Scientist: The target is the Myb-like domain of the negative RAS protein regulator protein from Saccharomyces cerevisiae.

Target sequence: SARQIRKKWKEPEDIAFITTIMNNSQLLTFVEYFKPMKNFWKKISKILFQQYGYERNSRQCHDRFKVLY

Starting nanobody, numbered sequentially along the chain: QVQLQESGGGLVQAGGSLRLSCTTSGRTEGIIIDSWFRQAPGEEREFVGAIFKPLGGDYYADSVKGRFTISRDNAKNTFYLQMNSLKTEDTAVYYCAALDRLAGLRILFLLVYWGQGTQVTVSS

This is the structural model for those sequences.
């Protein structure tokens, strides 16, 4: 459709998201003071799709983290 | 350095209750998620539950909803997993984990700390 639809994050997807963040602790040390967190959220996005089948890009992952925090 | 230590594990009969504790030592400023995971032999570690600070909600795996509750005592730097109506399927090593959010000038740092685990065994 031509209409943009904001897909709501449901509880099972949030649980998968939280689990992915907590299990990838070595990926959470972002290191570079001038580098954005894009590489971290890109990796979370990839794992979320590969392991759980949820299609969320890196921006959506970052935005959801900000909402949950 | 932040360290987490679980306690309260043990042997319990099915239908029983057990309360696990996770005590945090060291710097705790910035910790925004209190969580519990578990791992049965031969299985991947699975999510049990989490609560977000300061205004976040709580989340529980479907297998434990209505039976397990996470709570926190800030005065003791401790959070808990209250486990009721235990089943043999709940047998696992239980881990507490915390997400620490450190804000820098232009970036966020996210650090995850894990406890060493405490065994919970539910017998029939």
């Amino acid at each position: 459709s031509a209409r943009q639809i904001r897909k709501k994050w449901k509880e099972p997807e949030d649980i998968a998201f939280i689990t992915t963040i907590m299990n990838n602790s070595q990926l959470l040390t972002f290191v570079e003071y001038f580098k954005p967190m894009k590489n971290f959220w890109k990796k979370i996005s990839k794992i979320l799709f590969q392991q759980y089948g949820y299609e969320r890009n890196s921006r959506q992952c970052h935005d959801r983290f900000k909402v949950l925090y | 350095q932040v360290q987490l230590q679980e306690s309260g594990g043990g042997l319990v009969q099915a239908g029983g209750s057990l309360r696990l504790s996770c005590t945090t030592s060291g710097r705790t400023e910035g910790i925004i998620i209190d969580s519990w995971f578990r791992q049965a032999p031969g299985e991947e570690r699975e999510f049990v539950g989490a609560i977000f600070k300061p205004l976040g909600g709580d989340y529980y795996a479907d297998s434990v909803k209505g039976r397990f509750t996470i709570s926190r005592d800030n005065a003791k730097n401790t959070f808990y997993l209250q486990m009721n109506s235990l089943k043999t399927e709940d047998t696992a090593v239980y881990y507490c984990a915390a997400l620490d959010r450190l804000a820098g000038l232009r970036i966020l740092f996210l650090l995850v700390y894990w406890g060493q685990g405490t065994q919970v065994t539910v017998s029939s």

All structures and changes in binding here are computed predictions, unconfirmed by measurement.

In the binder's CDR3, Arg101 hydrogen-bonds to target Tyr69 and rests against it. Is predicted binding tighter or looser after p.Arg101Leu?

Colleague: Neither, really, so the starting design remains the reference, the design to beat. Leucine keeps the packing but loses the hydrogen bond, which suggests that bond is dispensable.

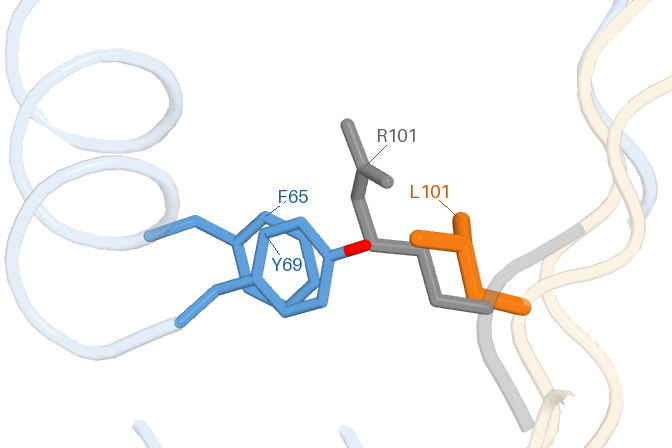
The p.Arg101Leu site, with the old side chain gray, the new one orange, and target Phe65 and Tyr69 blue. The close-ups each come from a single predicted structure, whose polar contacts are dashed; the discussion ignores those that don't recur across predictions.

Scientist: Binder Leu108, also in CDR3, lies against target Met37. Does p.Leu108Ser weaken or strengthen the modelled grip?

Colleague: It strengthens it, and this becomes the reference. Serine gives up that packing, while its backbone hydrogen-bonds to the backbone of target Val31. A small polar residue may let the loop settle where the main chains can pair.

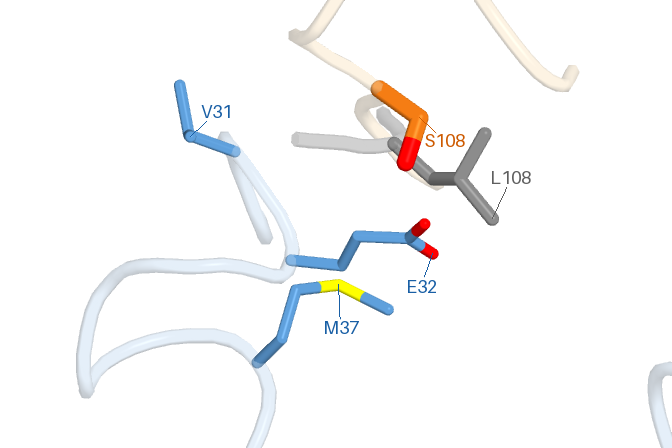
The p.Leu108Ser site with target Val31, Glu32 and Met37.

Scientist: Binder Gly57 in CDR2 and Ala103 in CDR3 have no stable contacts, while CDR3's Val112 touches target Met22 and Ser25. Does p.Gly57Arg + p.Ala103Arg + p.Val112Ala show enhanced predicted affinity over the reference?

Colleague: Yes, enhanced, and all three carry forward. Arg57 hydrogen-bonds to the backbone of target Val67 and lies along Leu68. Arg103 stays free, Ala112 keeps target Met22, and binder Pro54 and Leu55 now meet target Tyr69. Arginine's reach may help anchor CDR2, but no mutation is isolated here.

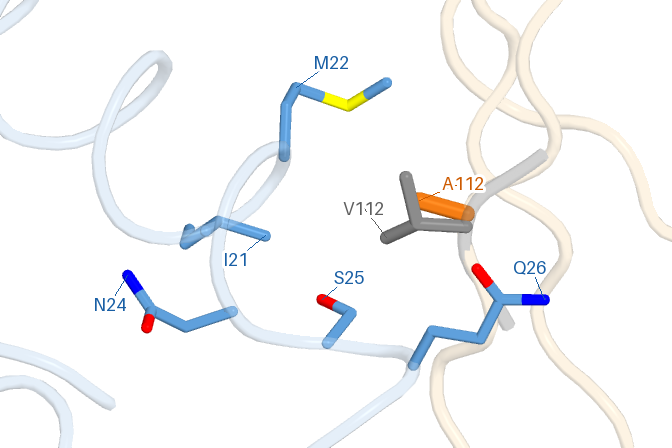
The p.Val112Ala site with target Ile21, Met22 and Ser25.

Scientist: Binder Leu55 in CDR2 and Arg101 both lean on target Tyr69, the arginine with a hydrogen bond. Rate p.Leu55Val + p.Arg101Thr for predicted binding: helps, hurts, or neutral?

Colleague: Neutral, so neither is kept. Val55 only skims target Tyr69 and Thr101 has no lasting contact, while binder Arg57 gains a hydrogen bond to the backbone of target Leu68. Gains and losses may cancel.

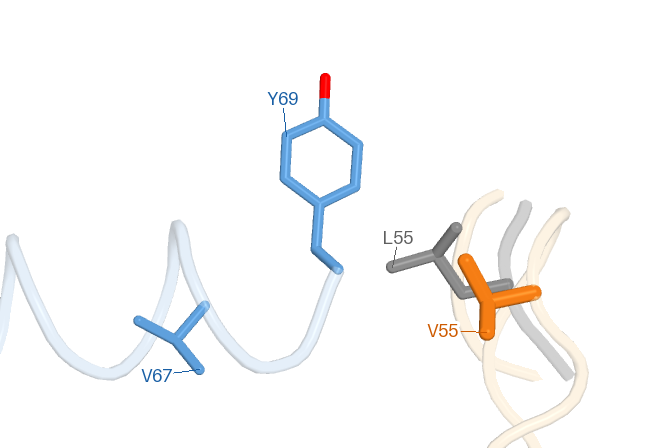
The p.Leu55Val site with target Val67 and Tyr69.

Scientist: Binder Ile32 in CDR1 contacts target Phe65 and Tyr69, and CDR3's Ile107 grazes target Lys35. Can p.Ile32Val + p.Ile107Thr be regarded as beneficial for predicted engagement?

Colleague: Yes, it is beneficial, and both join the reference. Val32 retains only target Tyr69, Thr107 brushes target Tyr33 and Met37, and binder Leu55 loses its packing. These contacts don't explain the gain.

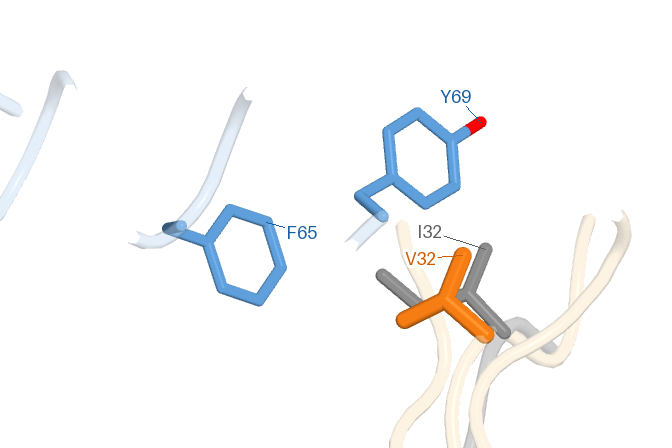
The p.Ile32Val site with target Phe65 and Tyr69.

Scientist: Binder Leu55 now grazes target Val67 and Tyr69, and CDR3's Leu105 sits on target Tyr33. Tighter or looser predicted binding after p.Leu55Met + p.Leu105Trp?

Colleague: Neither, really, and the reference stands. Met55 hardly reaches target Tyr69, while Trp105 lies on target Phe34. The larger side chain seems merely to exchange one aromatic partner for another.

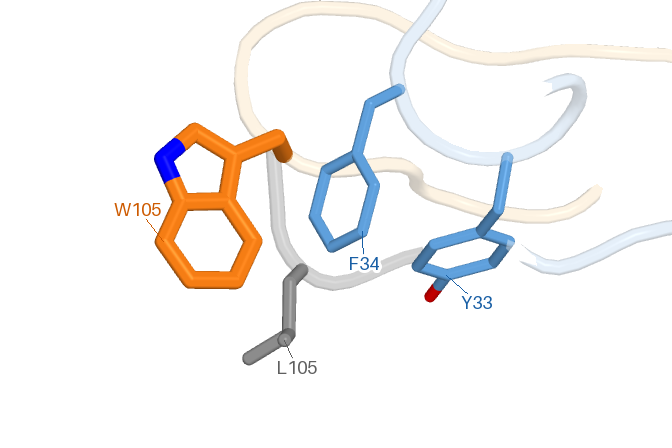
The p.Leu105Trp site with target Tyr33 and Phe34.

Scientist: Binder Gly30 in CDR1 has no stable partner, and CDR3's Phe109 contacts target Leu28. Does p.Gly30Leu + p.Phe109Ala weaken or strengthen the computed grip?

Colleague: Neither, it is essentially unchanged, and both are dropped. Leu30 reaches target Tyr69 and Ala109 meets target Leu27. The ring at binder position 109 appears replaceable, perhaps because CDR3 adjusts.

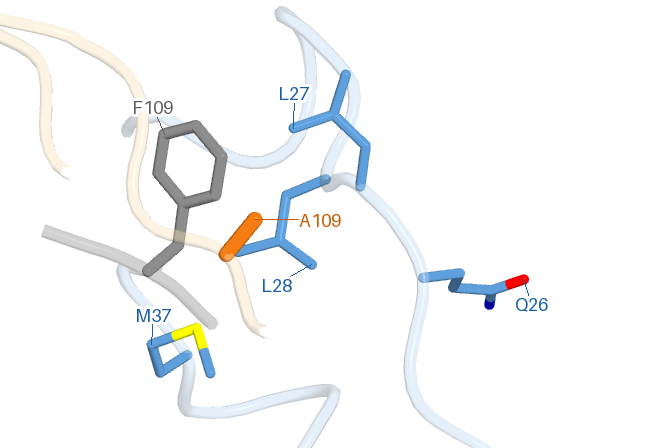
The p.Phe109Ala site with target Leu27 and Leu28.

Scientist: Binder Leu55 skims target Val67 and Tyr69. In CDR3, Arg106 brushes target Phe34 and Leu111 rests on target Gln26. Does p.Leu55Thr + p.Arg106Asp + p.Leu111Ile enhance predicted affinity?

Colleague: No, it is comparable, so the reference holds. Thr55 hydrogen-bonds to the backbone of target Leu68 and touches Tyr69, Asp106 is unengaged, and Ile111 shifts to target Leu27. Binder Tyr59 loses target Leu68, possibly offsetting the gains.

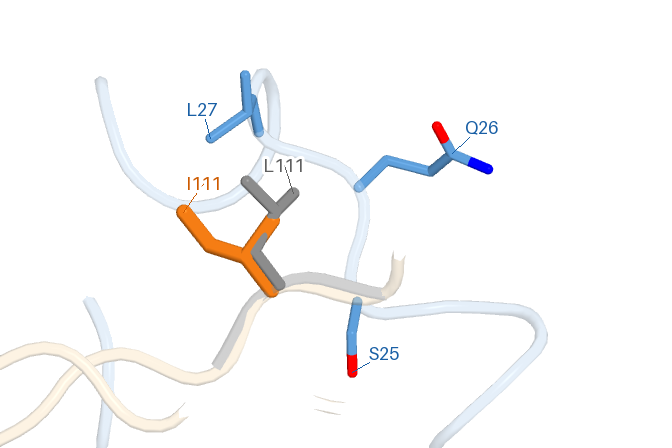
The p.Leu111Ile site with target Ser25, Gln26 and Leu27.

Scientist: Binder Val32 touches target Tyr69, and CDR3's Leu99 nestles against target Ile21, Met22 and Phe65. Is p.Val32Phe + p.Leu99His beneficial for modelled engagement?

Colleague: No, it is severely detrimental and is discarded. No reliable bound arrangement emerges, so there are no new contacts to read. Polar histidine probably suits that greasy patch poorly, and phenylalanine may crowd its neighbours; either or both could be responsible.

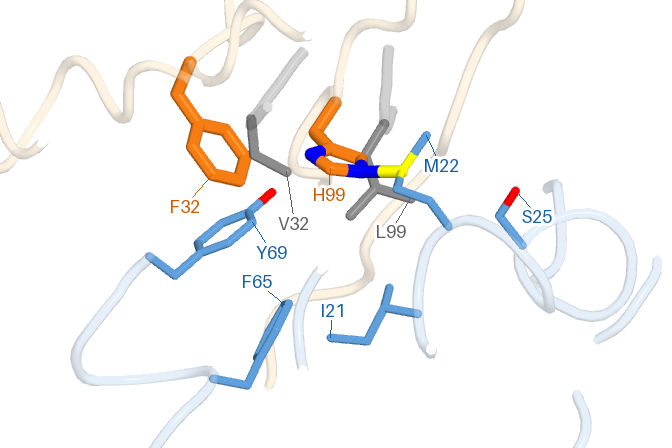
The p.Val32Phe + p.Leu99His sites with target Ile21, Met22, Phe65 and Tyr69.

Scientist: Binder Phe109 contacts target Leu28, and binder Leu110 fits against target Met37, Phe40, Trp41 and Phe65. Rate p.Phe109Thr + p.Leu110Tyr in the predictions: helps, hurts, or neutral?

Colleague: Neutral, and neither carries forward. Thr109 meets target Pro36, while Tyr110 keeps the aromatic partners but loses target Met37. That cluster apparently accepts another large, mostly nonpolar side chain.

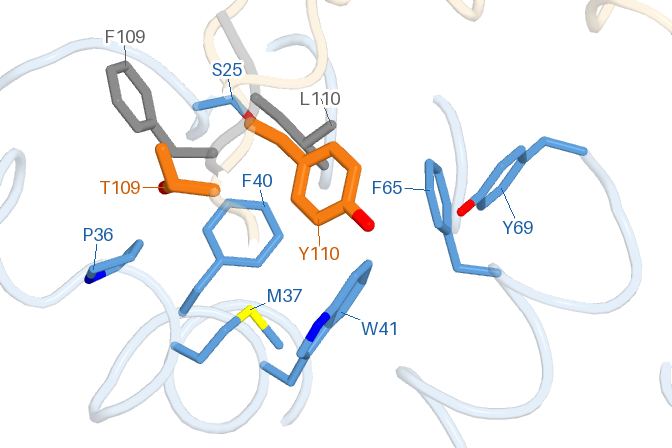
The p.Phe109Thr + p.Leu110Tyr sites with target Pro36, Met37, Phe40, Trp41 and Phe65.

Scientist: In CDR2, binder Pro54 just reaches target Tyr69, and Leu55 grazes target Val67 and Tyr69. Tighter or looser computed binding after p.Pro54Arg + p.Leu55Thr?

Colleague: Tighter, making this the reference. Arg54 lies against target Tyr69 and hydrogen-bonds to its backbone, while Thr55 bonds to the backbone of target Leu68. Binder Arg57 loses its bond to target Val67 and nears the like-charged target Arg64, but binder Asp62 is no longer close to target Glu11, easing a possible repulsion. Hydrogen-bond donors plausibly suit this helix end, though Thr55 brings no net gain in its earlier combination.

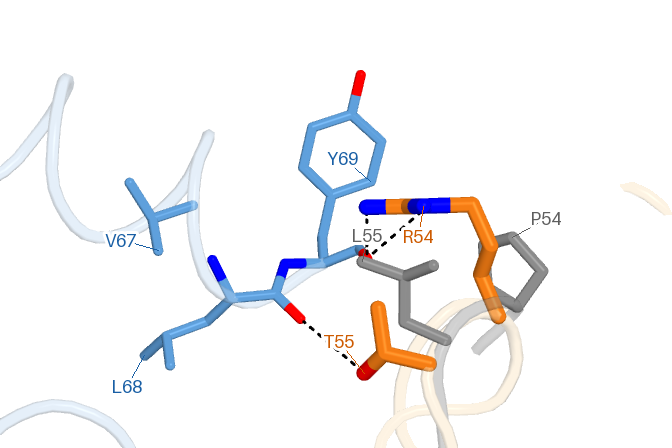
The p.Pro54Arg + p.Leu55Thr sites with target Val67, Leu68 and Tyr69.

Scientist: Binder Arg54 now has that packing and hydrogen bond at target Tyr69. Does p.Arg54Val show enhanced predicted affinity?

Colleague: No, comparable, so arginine stays. Valine keeps the packing, and binder Thr55 adds a main-chain hydrogen bond with target Tyr69. Arginine thus seems unnecessary; the earlier gain may owe something to removing proline's constraint.

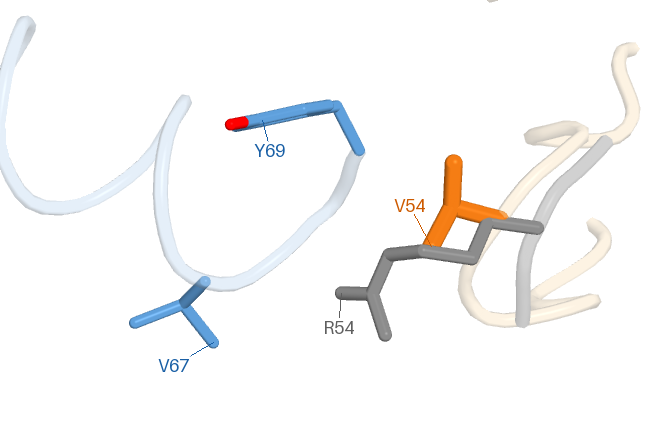
The p.Arg54Val site with target Val67 and Tyr69.

Scientist: Binder Ile33 in CDR1 lightly touches target Ile18. Is p.Ile33Leu expected to benefit engagement?

Colleague: No, it is inconsequential and is left out. Leucine reaches target Met22, but binder Arg54 and Thr55 lose their bonds to the target backbone, which looks like an even trade.

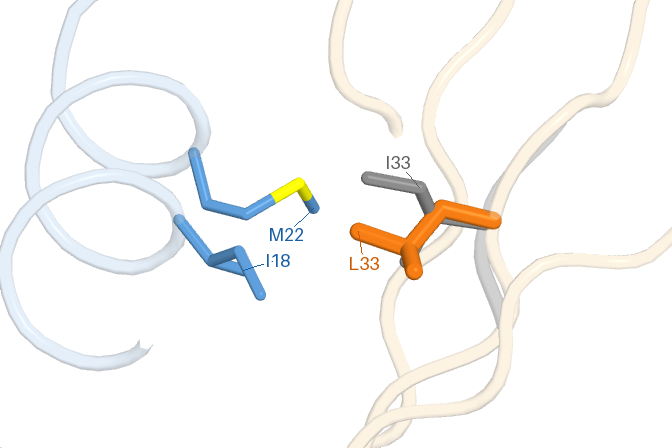
The p.Ile33Leu site with target Ile18 and Met22.

Scientist: With binder Ile33 still grazing target Ile18 and binder Arg106 lacking a stable partner, does p.Ile33Leu + p.Arg106Asp help, hurt, or leave predicted binding neutral?

Colleague: Neutral, with no change of reference. Leu33 again meets target Met22, and binder Thr55 again loses its bond. Asp106 stays free, which may be why reversing the charge matters little.

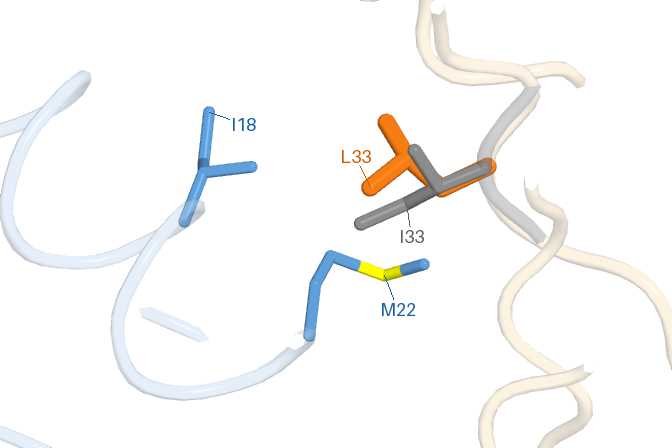
The p.Ile33Leu site beside target Ile18 and Met22.

Scientist: Binder Arg101 rests on target Tyr69. Binder Thr107 contacts target Met37, which Ser108 in the same binder loop only brushes. Tighter or looser modelled binding after p.Arg101Tyr + p.Thr107Tyr + p.Ser108Met?

Colleague: Neither, really, so none is kept. Tyr101 spans target Phe65 and Tyr69, Tyr107 skims target Tyr33, and Met108 lies against target Met37 and His62. The added bulk brings no net benefit, though it suggests serine is not the only workable residue at 108.

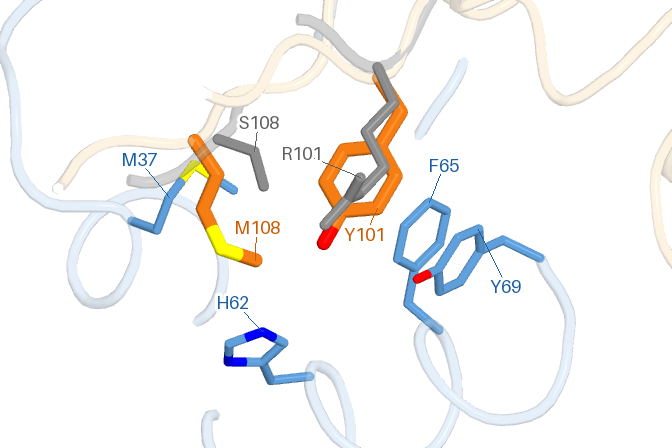
The p.Arg101Tyr + p.Ser108Met sites with target Met37, His62, Phe65 and Tyr69.

Scientist: On the binder, Ile33 grazes target Ile18, Arg101 touches target Tyr69, and Arg106 is free. Does p.Ile33Leu + p.Arg101Leu + p.Arg106Asp weaken or strengthen the predicted grip?

Colleague: Neither, and the reference stays. Leu33 meets target Met22, Leu101 keeps target Tyr69, and Asp106 finds no partner. Mutations that are neutral in earlier trials remain so together.

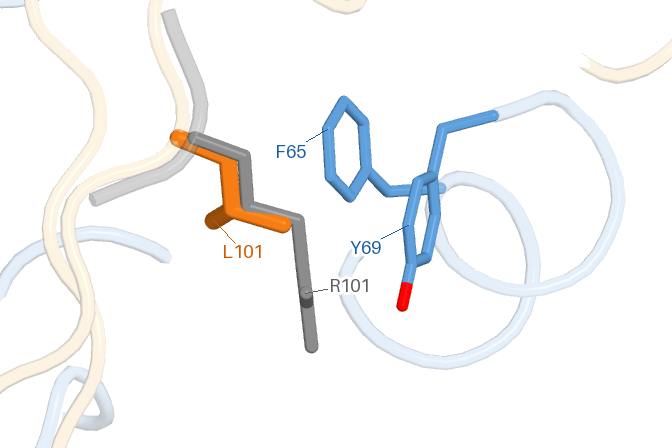
The p.Arg101Leu site with target Phe65 and Tyr69.

Scientist: In the binder's CDR3, Arg101 contacts target Tyr69, Gly104 skims target Tyr33, and Phe109 brushes target Glu32 and Met37. Does p.Arg101Leu + p.Gly104Ser + p.Phe109Ala enhance computed affinity?

Colleague: No, it is comparable and is not adopted. Leu101 holds target Tyr69, Ser104 meets target Tyr33, and Ala109 touches target Leu28 and Tyr33. Contacts along this target loop shift readily and may contribute little.

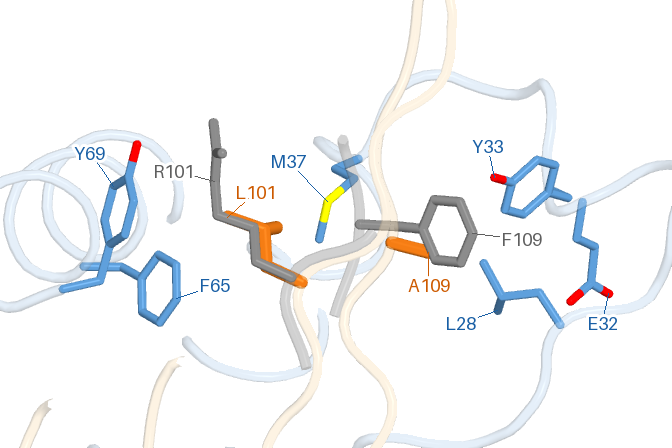
The p.Arg101Leu + p.Phe109Ala sites with target Leu28, Tyr33 and Tyr69.

Scientist: On the binder, Arg106 is unengaged, Ser108 grazes target Met37, and Leu111 lies on target Gln26. Is p.Arg106Asp + p.Ser108Gly + p.Leu111Val beneficial for predicted engagement?

Colleague: No, it is inconsequential, and the reference holds. Asp106 forms a salt bridge with target Lys66, Gly108 still grazes target Met37, and Val111 meets target Leu27 and Phe34. The salt bridge may only repay the cost of stripping water from its charges.

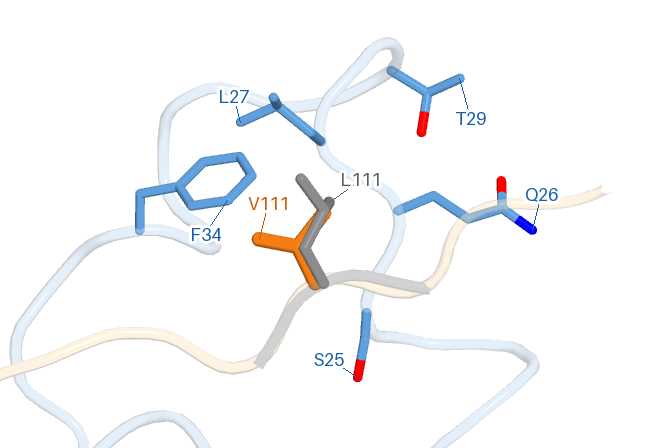
The p.Leu111Val site with target Gln26, Leu27 and Phe34.

Scientist: Which design is best overall?

Colleague: The one carrying p.Ile32Val + p.Pro54Arg + p.Leu55Thr + p.Gly57Arg + p.Ala103Arg + p.Ile107Thr + p.Leu108Ser + p.Val112Ala. It is predicted to be far better than the start, with a confidently modelled interface.

Its sequence: QVQLQESGGGLVQAGGSLRLSCTTSGRTEGIVIDSWFRQAPGEEREFVGAIFKRTGRDYYADSVKGRFTISRDNAKNTFYLQMNSLKTEDTAVYYCAALDRLRGLRTSFLLAYWGQGTQVTVSS

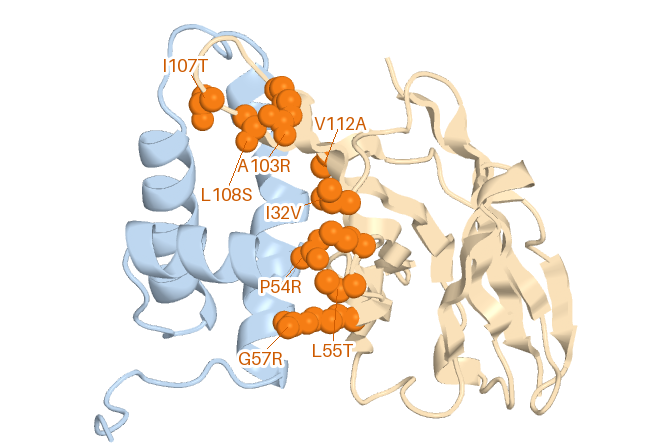
The final complex, with the target pale blue, the binder pale orange, and side chains that differ from the start as orange spheres.

Scientist: What does this target want from a binder?

Colleague: The predictions favor hydrophobic cover for its helices. Binder Leu99 sits on target Ile21, Met22 and Phe65, and binder Leu110, where tyrosine is tolerated, on target Met37, Phe40, Trp41 and Phe65. The binder's aromatic Phe37, Phe47, Phe52 and Trp114 cover target Ile15, Ile18, Met22 and Leu68. Binder Tyr59 hydrogen-bonds to target Asp14, and binder Lys65 pairs with target Glu11. Those aromatics and the lysine are never mutated, so their importance is inferred from contacts.

Around that core, the favored binder offers CDR2 hydrogen-bond donors to the backbone at the target's end, with Thr55, Arg57, and arginine or valine at 54. It has smaller residues than the start at 32, 107, 108 and 112, although only p.Leu108Ser shows a gain alone. Binder positions 101, 106 and 109 look permissive, and extra contacts with the target's loop around Tyr33 bring little. The predictions argue against combining a polar residue at 99 with a bulky one at 32.